Target, a DUF2384 domain-containing protein from Solirubrobacterales bacterium: MTLTEVGQSETTFAGRLAAAALGSGVGLVDLERLLPVSERTLRRWLDGETNPRPRDRERALEVIVVLEELARVFKPEGAAIWLFAPNPAFDFAKPADLLTEGRYLEVIGAIEAMGEGVFV

Starting binder, a minibinder of 65 residues: YKEEVEARQKADEEELKEKIRTYKQLIDSSKDPELQKKYKRELRKAKRILKINRRVFRLIMKEMQ

In silico complex, binder last:
């Protein structure tokens, strides 16, 4: 099965996470920094070997949606840079820090503002 | 935990709905074209954020079962 077919299986957690990472250009190292889980656990999620616990799944789904929004605004190289750079919109906190706190809607708001400001 | 997630989503949704109502009123009452343009932009963003909030909630609740 290709990644394209995995993307069509959007109801699976592993498929959605892989598609979001591929589409945004975010790698495994970056995902590990965004989620409060070990690299081993993350690999098992992506391989479909284990289902995340409810709290971890919640954070991962929030991250997935943020990555999907970043893919609309940034070239693949830019998404990770933006996520881990201090941002004035958040009093110089990193967007990644907000995501670990579950504040993904504030991150989405900033992404939407950049889309408007860049080309409007 | 499930109840906590539902409560958080409901609170976020109500805050966004109130923001949407507020910007609609500001658009209707504003006579300044530049302020109207700003308020319409904020309204679009709030509506999109509300749709995203609802989508993420559905995914979380579906994936938990």

The starting design is a small helical protein whose short leading loop runs into two helices. The second helix supplies most of the interface. Along it, the binder's Ile49, Ile52, Val56, Leu59 and Ile60 form a nonpolar strip that meets Leu61, Val65, Tyr104, Leu105 and Ile108 of the target. Charged groups border this strip. The binder's Arg44 pairs with the target's Glu116, and its Arg48 pairs with Glu69 and Glu112. At the other end of the site, the binder's Tyr1 hydrogen-bonds to Glu58 and to the backbone of Pro54, while Arg8 from the first helix forms a salt bridge with Glu58. The target surface is therefore mixed: a nonpolar centre set among many acidic side chains, with a few arginines, notably Arg16, Arg55 and Arg57, near the ends.

Everything reported here about structure and binding is computed by a prediction model; none of it has been measured in a laboratory. Each design is compared with the current lead, which at the outset is the starting design.

### Leu59Val

The first substitution shortens a nonpolar side chain near the end of the second helix. In the current lead, Leu59 lies against the target's Arg16 and Leu61.

All told, the Leu59Val variant is predicted to bind the target much more weakly, and the starting design remains the current lead. The model gives no reliable placement for Val59, so its new contacts cannot be read. The likely reason is size: valine offers less nonpolar surface to cover Leu61.

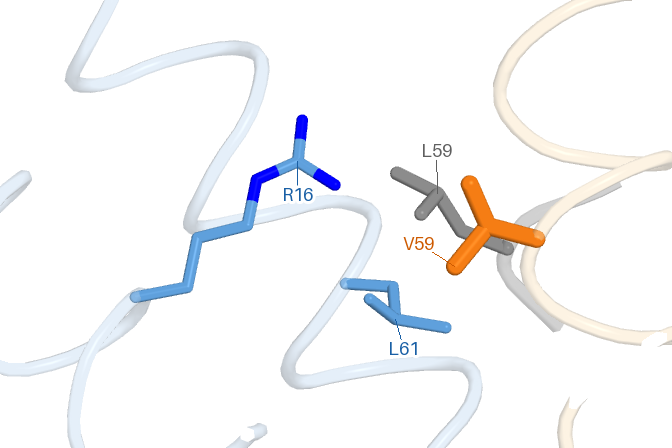
Close-up of Leu59Val, with the old side chain in gray, the new one in orange and the target's Arg16 and Leu61 in blue. The close-ups each come from a single predicted structure, whose polar contacts are dashed; some don't hold up in repeat predictions, and the text doesn't count them.

### Arg48Glu with Glu63Gln

This design changes two positions on the second helix. Arg48 forms salt bridges with the target's Glu69 and Glu112, although it also lies near the like-charged Arg72. Glu63 rests against Arg57 and Leu61.

Bearing both substitutions, the binder is predicted to bind the target far less strongly, and the lead is unchanged. Neither new side chain has a dependable position. Glu48 would bring a negative charge towards two target glutamates, so repulsion is a plausible cause, though the pair does not separate its effect from that of Gln63.

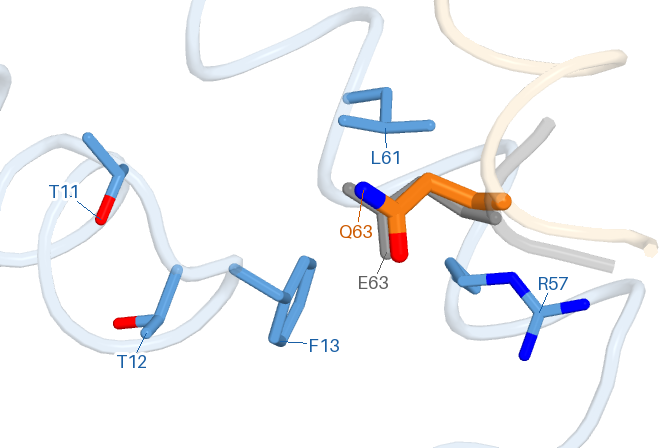
Close-up of Glu63Gln beside the target's Phe13, Arg57 and Leu61.

### Val5Tyr with Glu63Trp

Here two large aromatic residues enter together. Val5, on the first helix, makes only marginal contact with the target's Glu58, while Glu63 again lies against Arg57 and Leu61.

With Val5Tyr and Glu63Trp applied, binding to the target is presumably much reduced, and the lead stays as it was. The predicted pose is too uncertain to show what Tyr5 or Trp63 touches. Crowding by the added bulk is possible, but the contacts cannot confirm it or say which residue matters more.

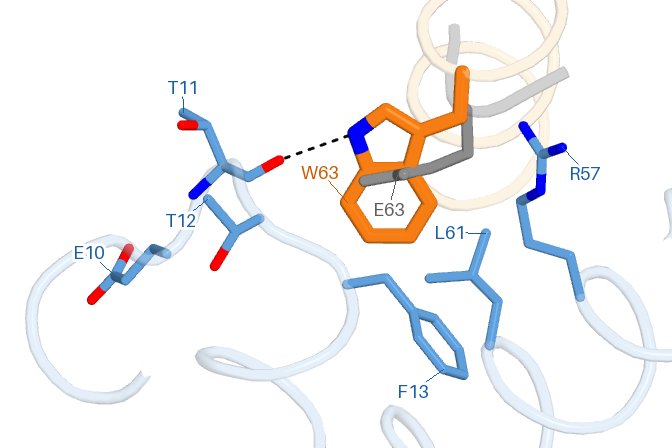
Close-up of Glu63Trp beside the target's Phe13, Arg57 and Leu61.

### Lys45Ala with Glu63Gln

Lys45 sits on the second helix with its side chain against the target's Glu112. It is cut back to alanine, while Glu63, which touches Arg57 and Leu61, becomes glutamine.

For Lys45Ala with Glu63Gln, the prediction is that binding holds about steady, and neither substitution is carried forward. Ala45 only grazes Glu112 and Glu116, and Gln63 keeps its contact with Arg57 but not the one with Leu61. A positive charge at position 45 and a negative one at position 63 thus seem dispensable, at least when both are removed together.

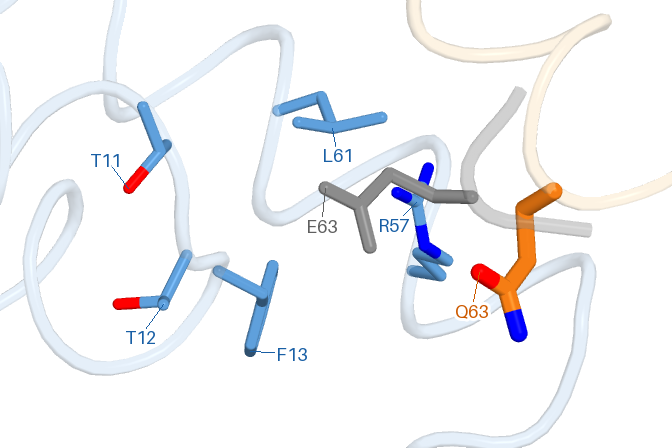
Close-up of Glu63Gln with the target's Arg57 and Leu61 drawn nearby.

### Arg48Asn with Leu59Trp

This design returns to two positions already examined. Arg48 bridges to the target's Glu69 and Glu112, and Leu59 covers Arg16 and Leu61. The first now loses its charge and the second gains a large aromatic ring.

Arg48Asn and Leu59Trp are examined here as a pair, and binding to the target is predicted to be diminished by them. The lead is retained. The new side chains have no trustworthy placement. Neutral asparagine cannot form the salt bridges of arginine, which may account for part of the loss, but the share due to Trp59 is unknown.

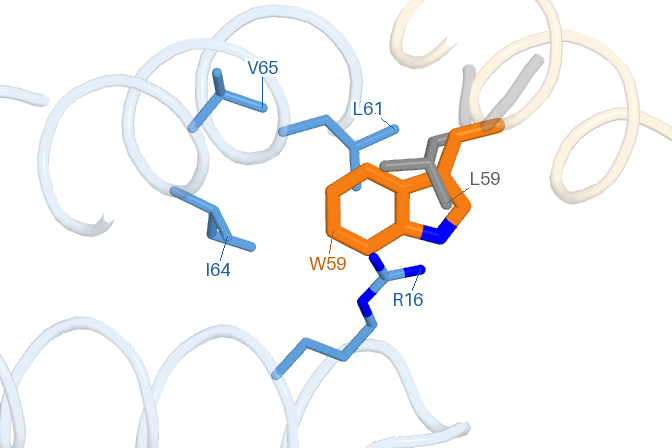
Close-up of Leu59Trp beside the target's Arg16, Leu61, Ile64 and Val65.

### Tyr1Leu with Ile60Thr

Tyr1 hydrogen-bonds to the target's Glu58 and to the backbone of Pro54, and it also lies against Pro54 and Arg55. Ile60, near the end of the second helix, contacts Glu58 and Leu61. They become leucine and threonine.

All told, the Tyr1Leu and Ile60Thr variant is predicted to bind the target more weakly, so both original residues stay. The pose is not settled enough to list new contacts. Leucine has no polar side-chain group with which to replace the tyrosine's hydrogen bonds, and threonine is more polar than isoleucine; either change could contribute.

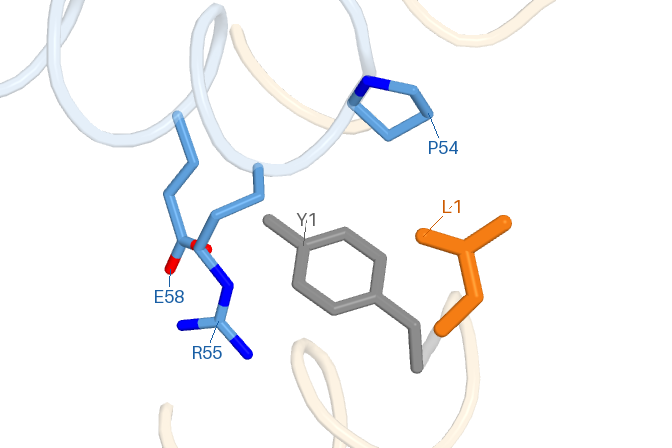
Close-up of Tyr1Leu beside the target's Pro54, Arg55 and Glu58.

### Leu59Tyr with Ile60Glu

Two neighbouring nonpolar residues change together. Leu59 touches the target's Arg16 and Leu61, and Ile60 touches Glu58 and Leu61.

Bearing Leu59Tyr and Ile60Glu, the binder is predicted to bind the target far less strongly, and the lead does not move. No firm contacts can be assigned to either new residue. Glu60 would place a negative charge where isoleucine had met the target's Glu58 and Leu61, an unfavourable exchange in both charge and polarity, though Tyr59 may also be at fault.

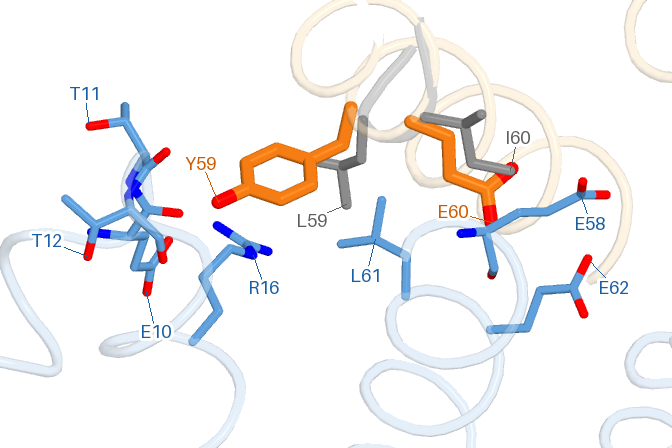
Leu59Tyr and Ile60Glu, with the variant laid onto the earlier design's pose, near the target's Arg16, Glu58, Leu61 and Glu62.

### Asp12Glu with Ile60Tyr

Asp12, on the first helix, rests against the target's Leu105, and Ile60 again covers Glu58 and Leu61. The first substitution lengthens an acidic side chain; the second introduces an aromatic one.

With Asp12Glu and Ile60Tyr applied, binding to the target is presumably greatly reduced, and the starting design is still the lead. The model does not settle where the new side chains lie. Since Asp12Glu preserves the charge, the larger and more polar Tyr60 is the likelier source of trouble, but this pair alone cannot prove it.

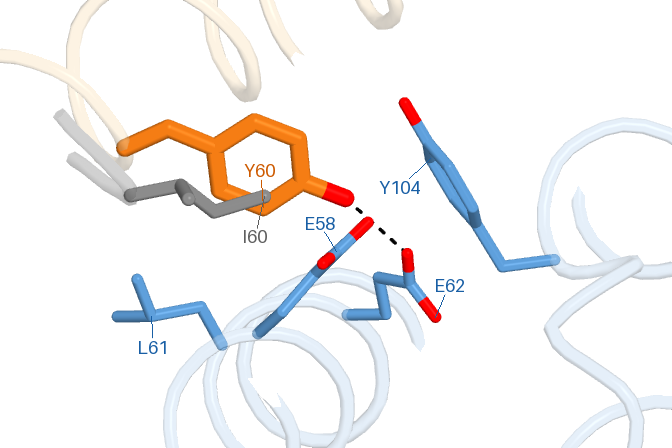
Close-up of Ile60Tyr beside the target's Glu58, Leu61, Glu62 and Tyr104.

### Arg41Lys with Lys45Val

These substitutions lie one helical turn apart on the second helix. Arg41 rests against the target's Glu116, and Lys45 against Glu112.

For Arg41Lys with Lys45Val, the prediction is that binding improves, and both are carried forward in a new current lead. Lys41 now contacts Val118, while Val45 lies against both Glu112 and Glu116. Arg44 also gains packing against Glu116, although Arg55 comes near the like-charged Arg72. A plausible reason is that valine adds nonpolar contact with the carbon portions of the two glutamates, but the gain belongs to the pair.

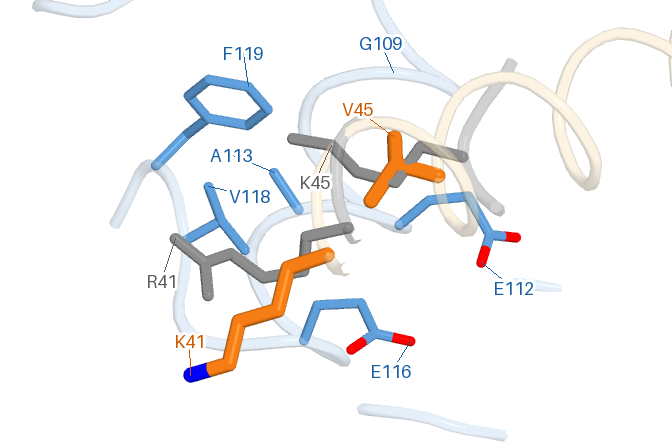
Close-up of Lys45Val and Arg41Lys beside the target's Glu112, Ala113, Glu116 and Val118.

### Ile49Val

Position 49 lies in the middle of the second helix. In the current lead, Ile49 sits against the target's Gly109.

Ile49Val is examined here alone, and binding to the target is predicted to be enhanced by it. The variant becomes the current lead. Val49 has only light contact with Leu105, Ile108 and Gly109, and Arg55 is no longer close to Arg72. The direct contacts do not explain the gain; the smaller side chain may simply fit better, with less like-charge repulsion elsewhere.

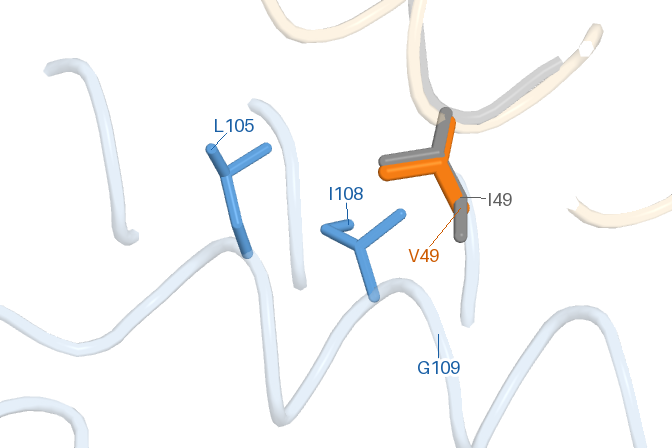
Close-up of Ile49Val beside the target's Leu105, Ile108 and Gly109.

### Arg44Lys with Asn53Leu

Arg44 packs against the target's Glu116 and forms a salt bridge with it. Asn53, further along the same helix, touches Leu105.

All told, the Arg44Lys and Asn53Leu variant is predicted to bind the target no differently, and neither substitution is kept. Lys44 retains both the packing and the salt bridge with Glu116, and Leu53 still contacts Leu105. Preserved charge at position 44 fits the unchanged result, while a more nonpolar residue at position 53 brings no visible benefit.

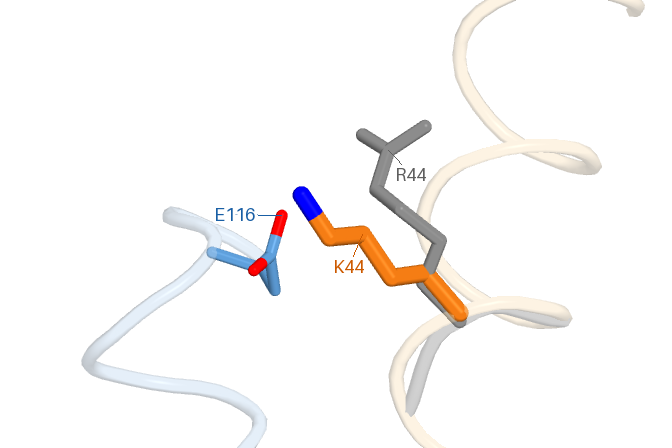
Close-up of Arg44Lys beside the target's Glu116.

### Glu63Tyr

In the current lead, Glu63 both packs against the target's Arg57 and forms a salt bridge with it. This substitution replaces the charge with an aromatic ring.

Bearing Glu63Tyr, the binder is predicted to bind the target with essentially unchanged strength, so glutamate remains. Tyr63 reaches Thr12, Phe13, Arg57 and Leu61, and its backbone hydrogen-bonds to Arg57. Meanwhile, Lys41 loses its contact with Val118. The wider aromatic contact may offset the lost salt bridge, leaving little net change.

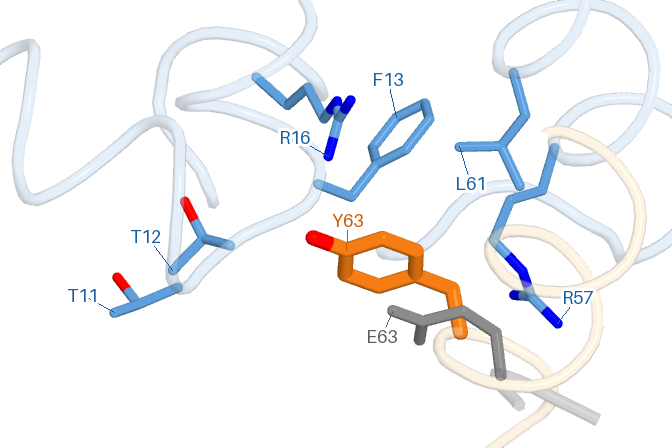
Close-up of Glu63Tyr beside the target's Thr12, Phe13, Arg57 and Leu61.

### Ile60Phe with Glu63Gln

Ile60 now lies against the target's Glu58, and Glu63 keeps its packing and salt bridge with Arg57. Both are replaced, one by a larger aromatic residue and the other by a neutral residue of similar size.

With Ile60Phe and Glu63Gln applied, binding to the target is presumably reduced, and the lead is retained. Phe60 contacts Glu58, Leu61 and Glu62, and Gln63 contacts Arg57 and Leu61. More contacts therefore do not mean stronger predicted binding. The bulk of phenylalanine may suit this place poorly, but the lost charge at position 63 changes at the same time.

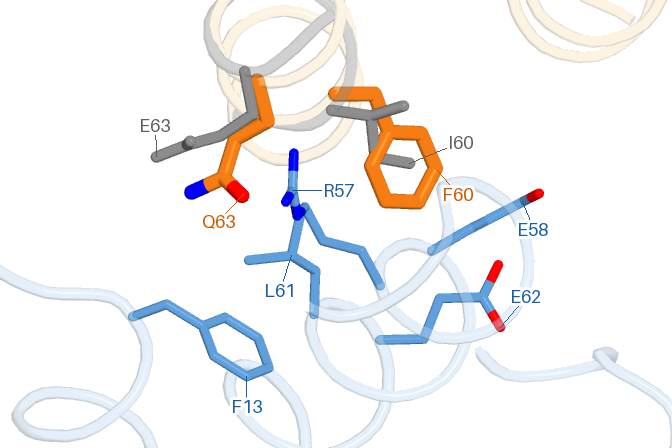
Close-up of Ile60Phe and Glu63Gln beside the target's Arg57, Glu58, Leu61 and Glu62.

### Arg44Lys with Met64Tyr

Arg44Lys returns with a different partner. Arg44 packs against and pairs with the target's Glu116, whereas Met64, close to the end of the chain, has no steady contact with the target.

For Arg44Lys with Met64Tyr, the prediction is that binding holds steady, and the lead keeps arginine and methionine. Lys44 again preserves both interactions with Glu116. Tyr64 only brushes Pro54, and the salt bridge between the binder's Arg55 and the target's Glu68 disappears. The retained positive charge at position 44 is consistent with the small overall effect.

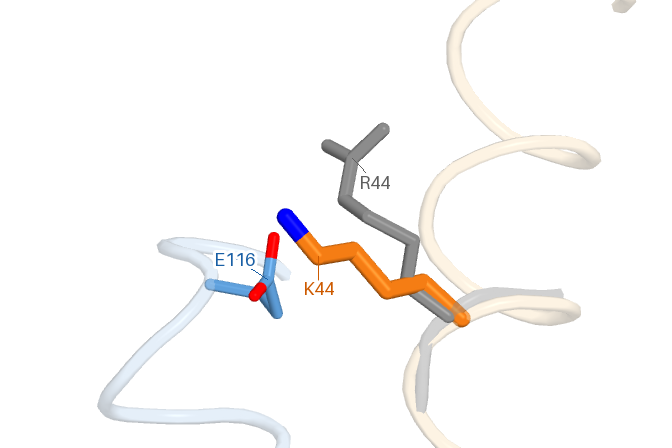
Close-up of Arg44Lys beside the target's Glu116.

### Tyr1His with Glu63Ser

Tyr1 still hydrogen-bonds to the target's Glu58 and to the backbone of Pro54, and packs against Pro54 and Arg55. Glu63 packs against Arg57 and pairs with it.

Tyr1His and Glu63Ser are examined here together, and binding to the target is predicted to be enhanced by them. Both enter the new current lead. His1 keeps the hydrogen bond to Glu58 and the packing on Arg55, but loses its contacts with Pro54; Ser63 keeps only packing on Arg57. Elsewhere, Arg8 gains a salt bridge with Glu62 and a hydrogen bond to the backbone of Gly102, and Asn53 gains one to Tyr104. These added polar contacts may explain the improvement, but credit cannot be divided between the substitutions.

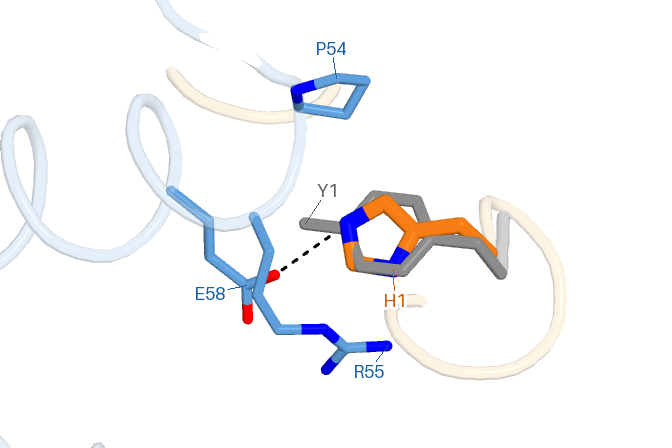
Close-up of Tyr1His beside the target's Pro54, Arg55 and Glu58.

### Asn53Ser

In the current lead, Asn53 hydrogen-bonds to the target's Tyr104 and lies against Leu105. Serine is smaller but still polar.

All told, the Asn53Ser variant is predicted to bind the target more strongly, and it becomes the current lead. Ser53 keeps the contact with Leu105 but not the hydrogen bond to Tyr104, while the neighbouring Val56 gains contact with Glu62. The smaller side chain may allow a closer local fit that outweighs the lost bond.

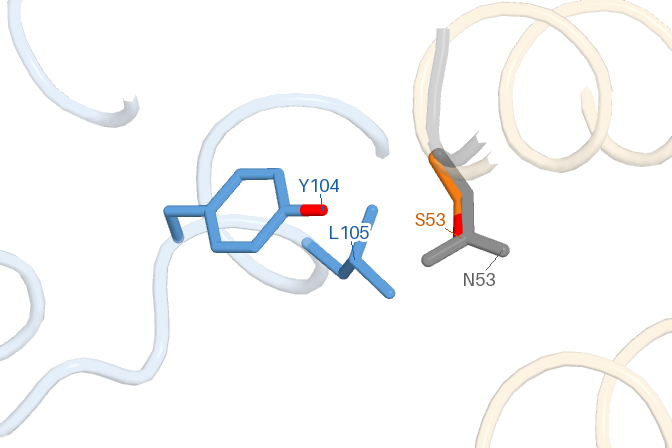
Close-up of Asn53Ser beside the target's Tyr104 and Leu105.

### Ser53Ile with Ser63Met

Both serines of the current lead now become larger and nonpolar. Ser53 rests against the target's Leu105, and Ser63 against Arg57.

Bearing Ser53Ile and Ser63Met, the binder is predicted to bind the target far less strongly, and both serines are kept. Yet the visible contacts increase: Ile53 touches Tyr104 and Leu105, Met63 touches Phe13, Arg57 and Leu61 and makes a backbone hydrogen bond to Arg57, and Val49 gains Glu112. The contacts do not explain the loss, nor do they show which substitution causes it.

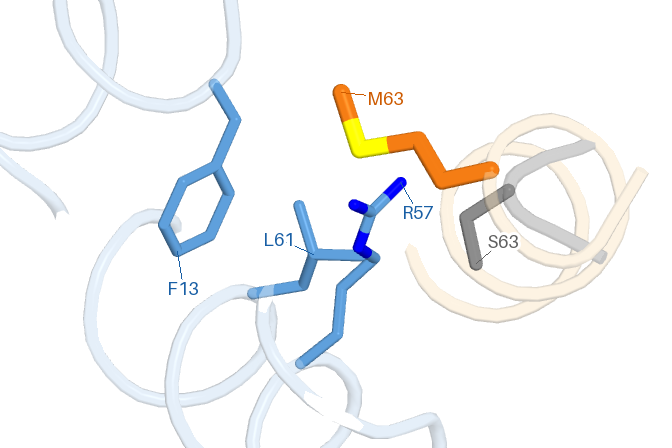
Close-up of Ser63Met beside the target's Phe13, Arg57 and Leu61.

### Ile60Val

Ile60 contacts the target's Glu58 and Leu61. Valine keeps the nonpolar, branched character in a slightly smaller form.

With Ile60Val applied, binding to the target is presumably maintained, and isoleucine stays in the lead. Val60 touches the same two residues. His1 gains contact with Pro54, and the binder's Arg55 is no longer near the like-charged Arg16. The similar size and polarity of the two side chains fit the unchanged prediction.

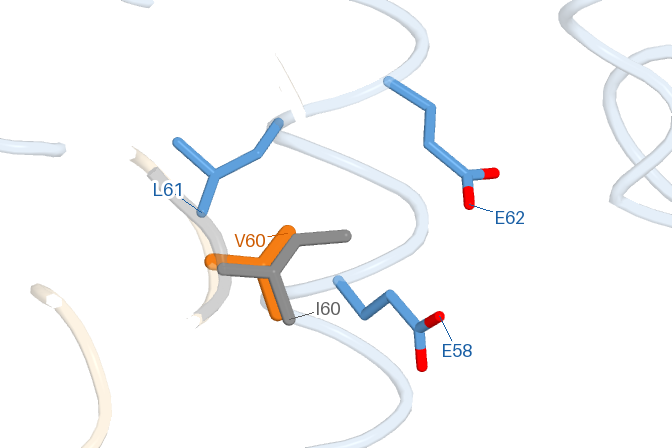
Close-up of Ile60Val beside the target's Glu58, Leu61 and Glu62.

### The final design and what the target favors

The best design overall is the one reached with Asn53Ser. It carries Tyr1His, Arg41Lys, Lys45Val, Ile49Val, Asn53Ser and Glu63Ser, and its predicted binding is far stronger than that of the starting design.

Final binder: HKEEVEARQKADEEELKEKIRTYKQLIDSSKDPELQKKYKKELRVAKRVLKISRRVFRLIMKSMQ

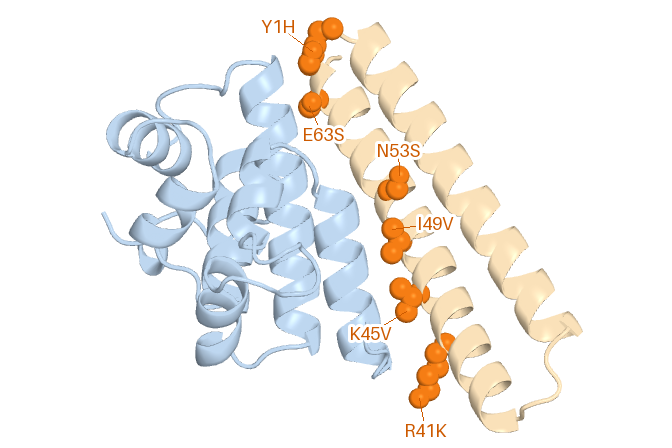
The whole final complex, with the target in pale blue, the binder in pale orange and the side chains that differ from the start as orange spheres.

The predictions favor a second helix that presents a compact nonpolar strip to the target. Position 59 calls for leucine: valine alone is predicted to cost much of the binding, and tryptophan and tyrosine also fare poorly, though each comes with a second change. Position 60 accepts isoleucine or valine against Glu58 and Leu61. Threonine, glutamate, tyrosine and phenylalanine all appear in weaker predicted designs, again always with a partner. At position 49, valine is favored over isoleucine, so added bulk is not always useful.

Around this strip, the target's acidic residues favor positive charge. Arginine or lysine serves at position 44, where both pair with Glu116. Arginine is the safer choice at position 48, since the designs with glutamate or asparagine there are predicted to be weaker, if never in isolation. Arg8 pairs with Glu58 and Glu62 in the final model, but no substitution tests it. Not every site beside a glutamate needs a charge, however: valine at position 45 belongs to a favorable pair with Lys41.

At the loop end, a side chain able to hydrogen-bond to Glu58 appears useful at position 1, where histidine or tyrosine suits and leucine occurs only in a weaker pair. Small, polar serine is favored at position 53. Position 63 is more tolerant, with serine present in the best design and tyrosine predicted to be neutral. What the predictions advise against is enlarging positions 53 and 63 together with nonpolar side chains, placing negative charge near the target's glutamates, and judging a design by the number of its contacts alone.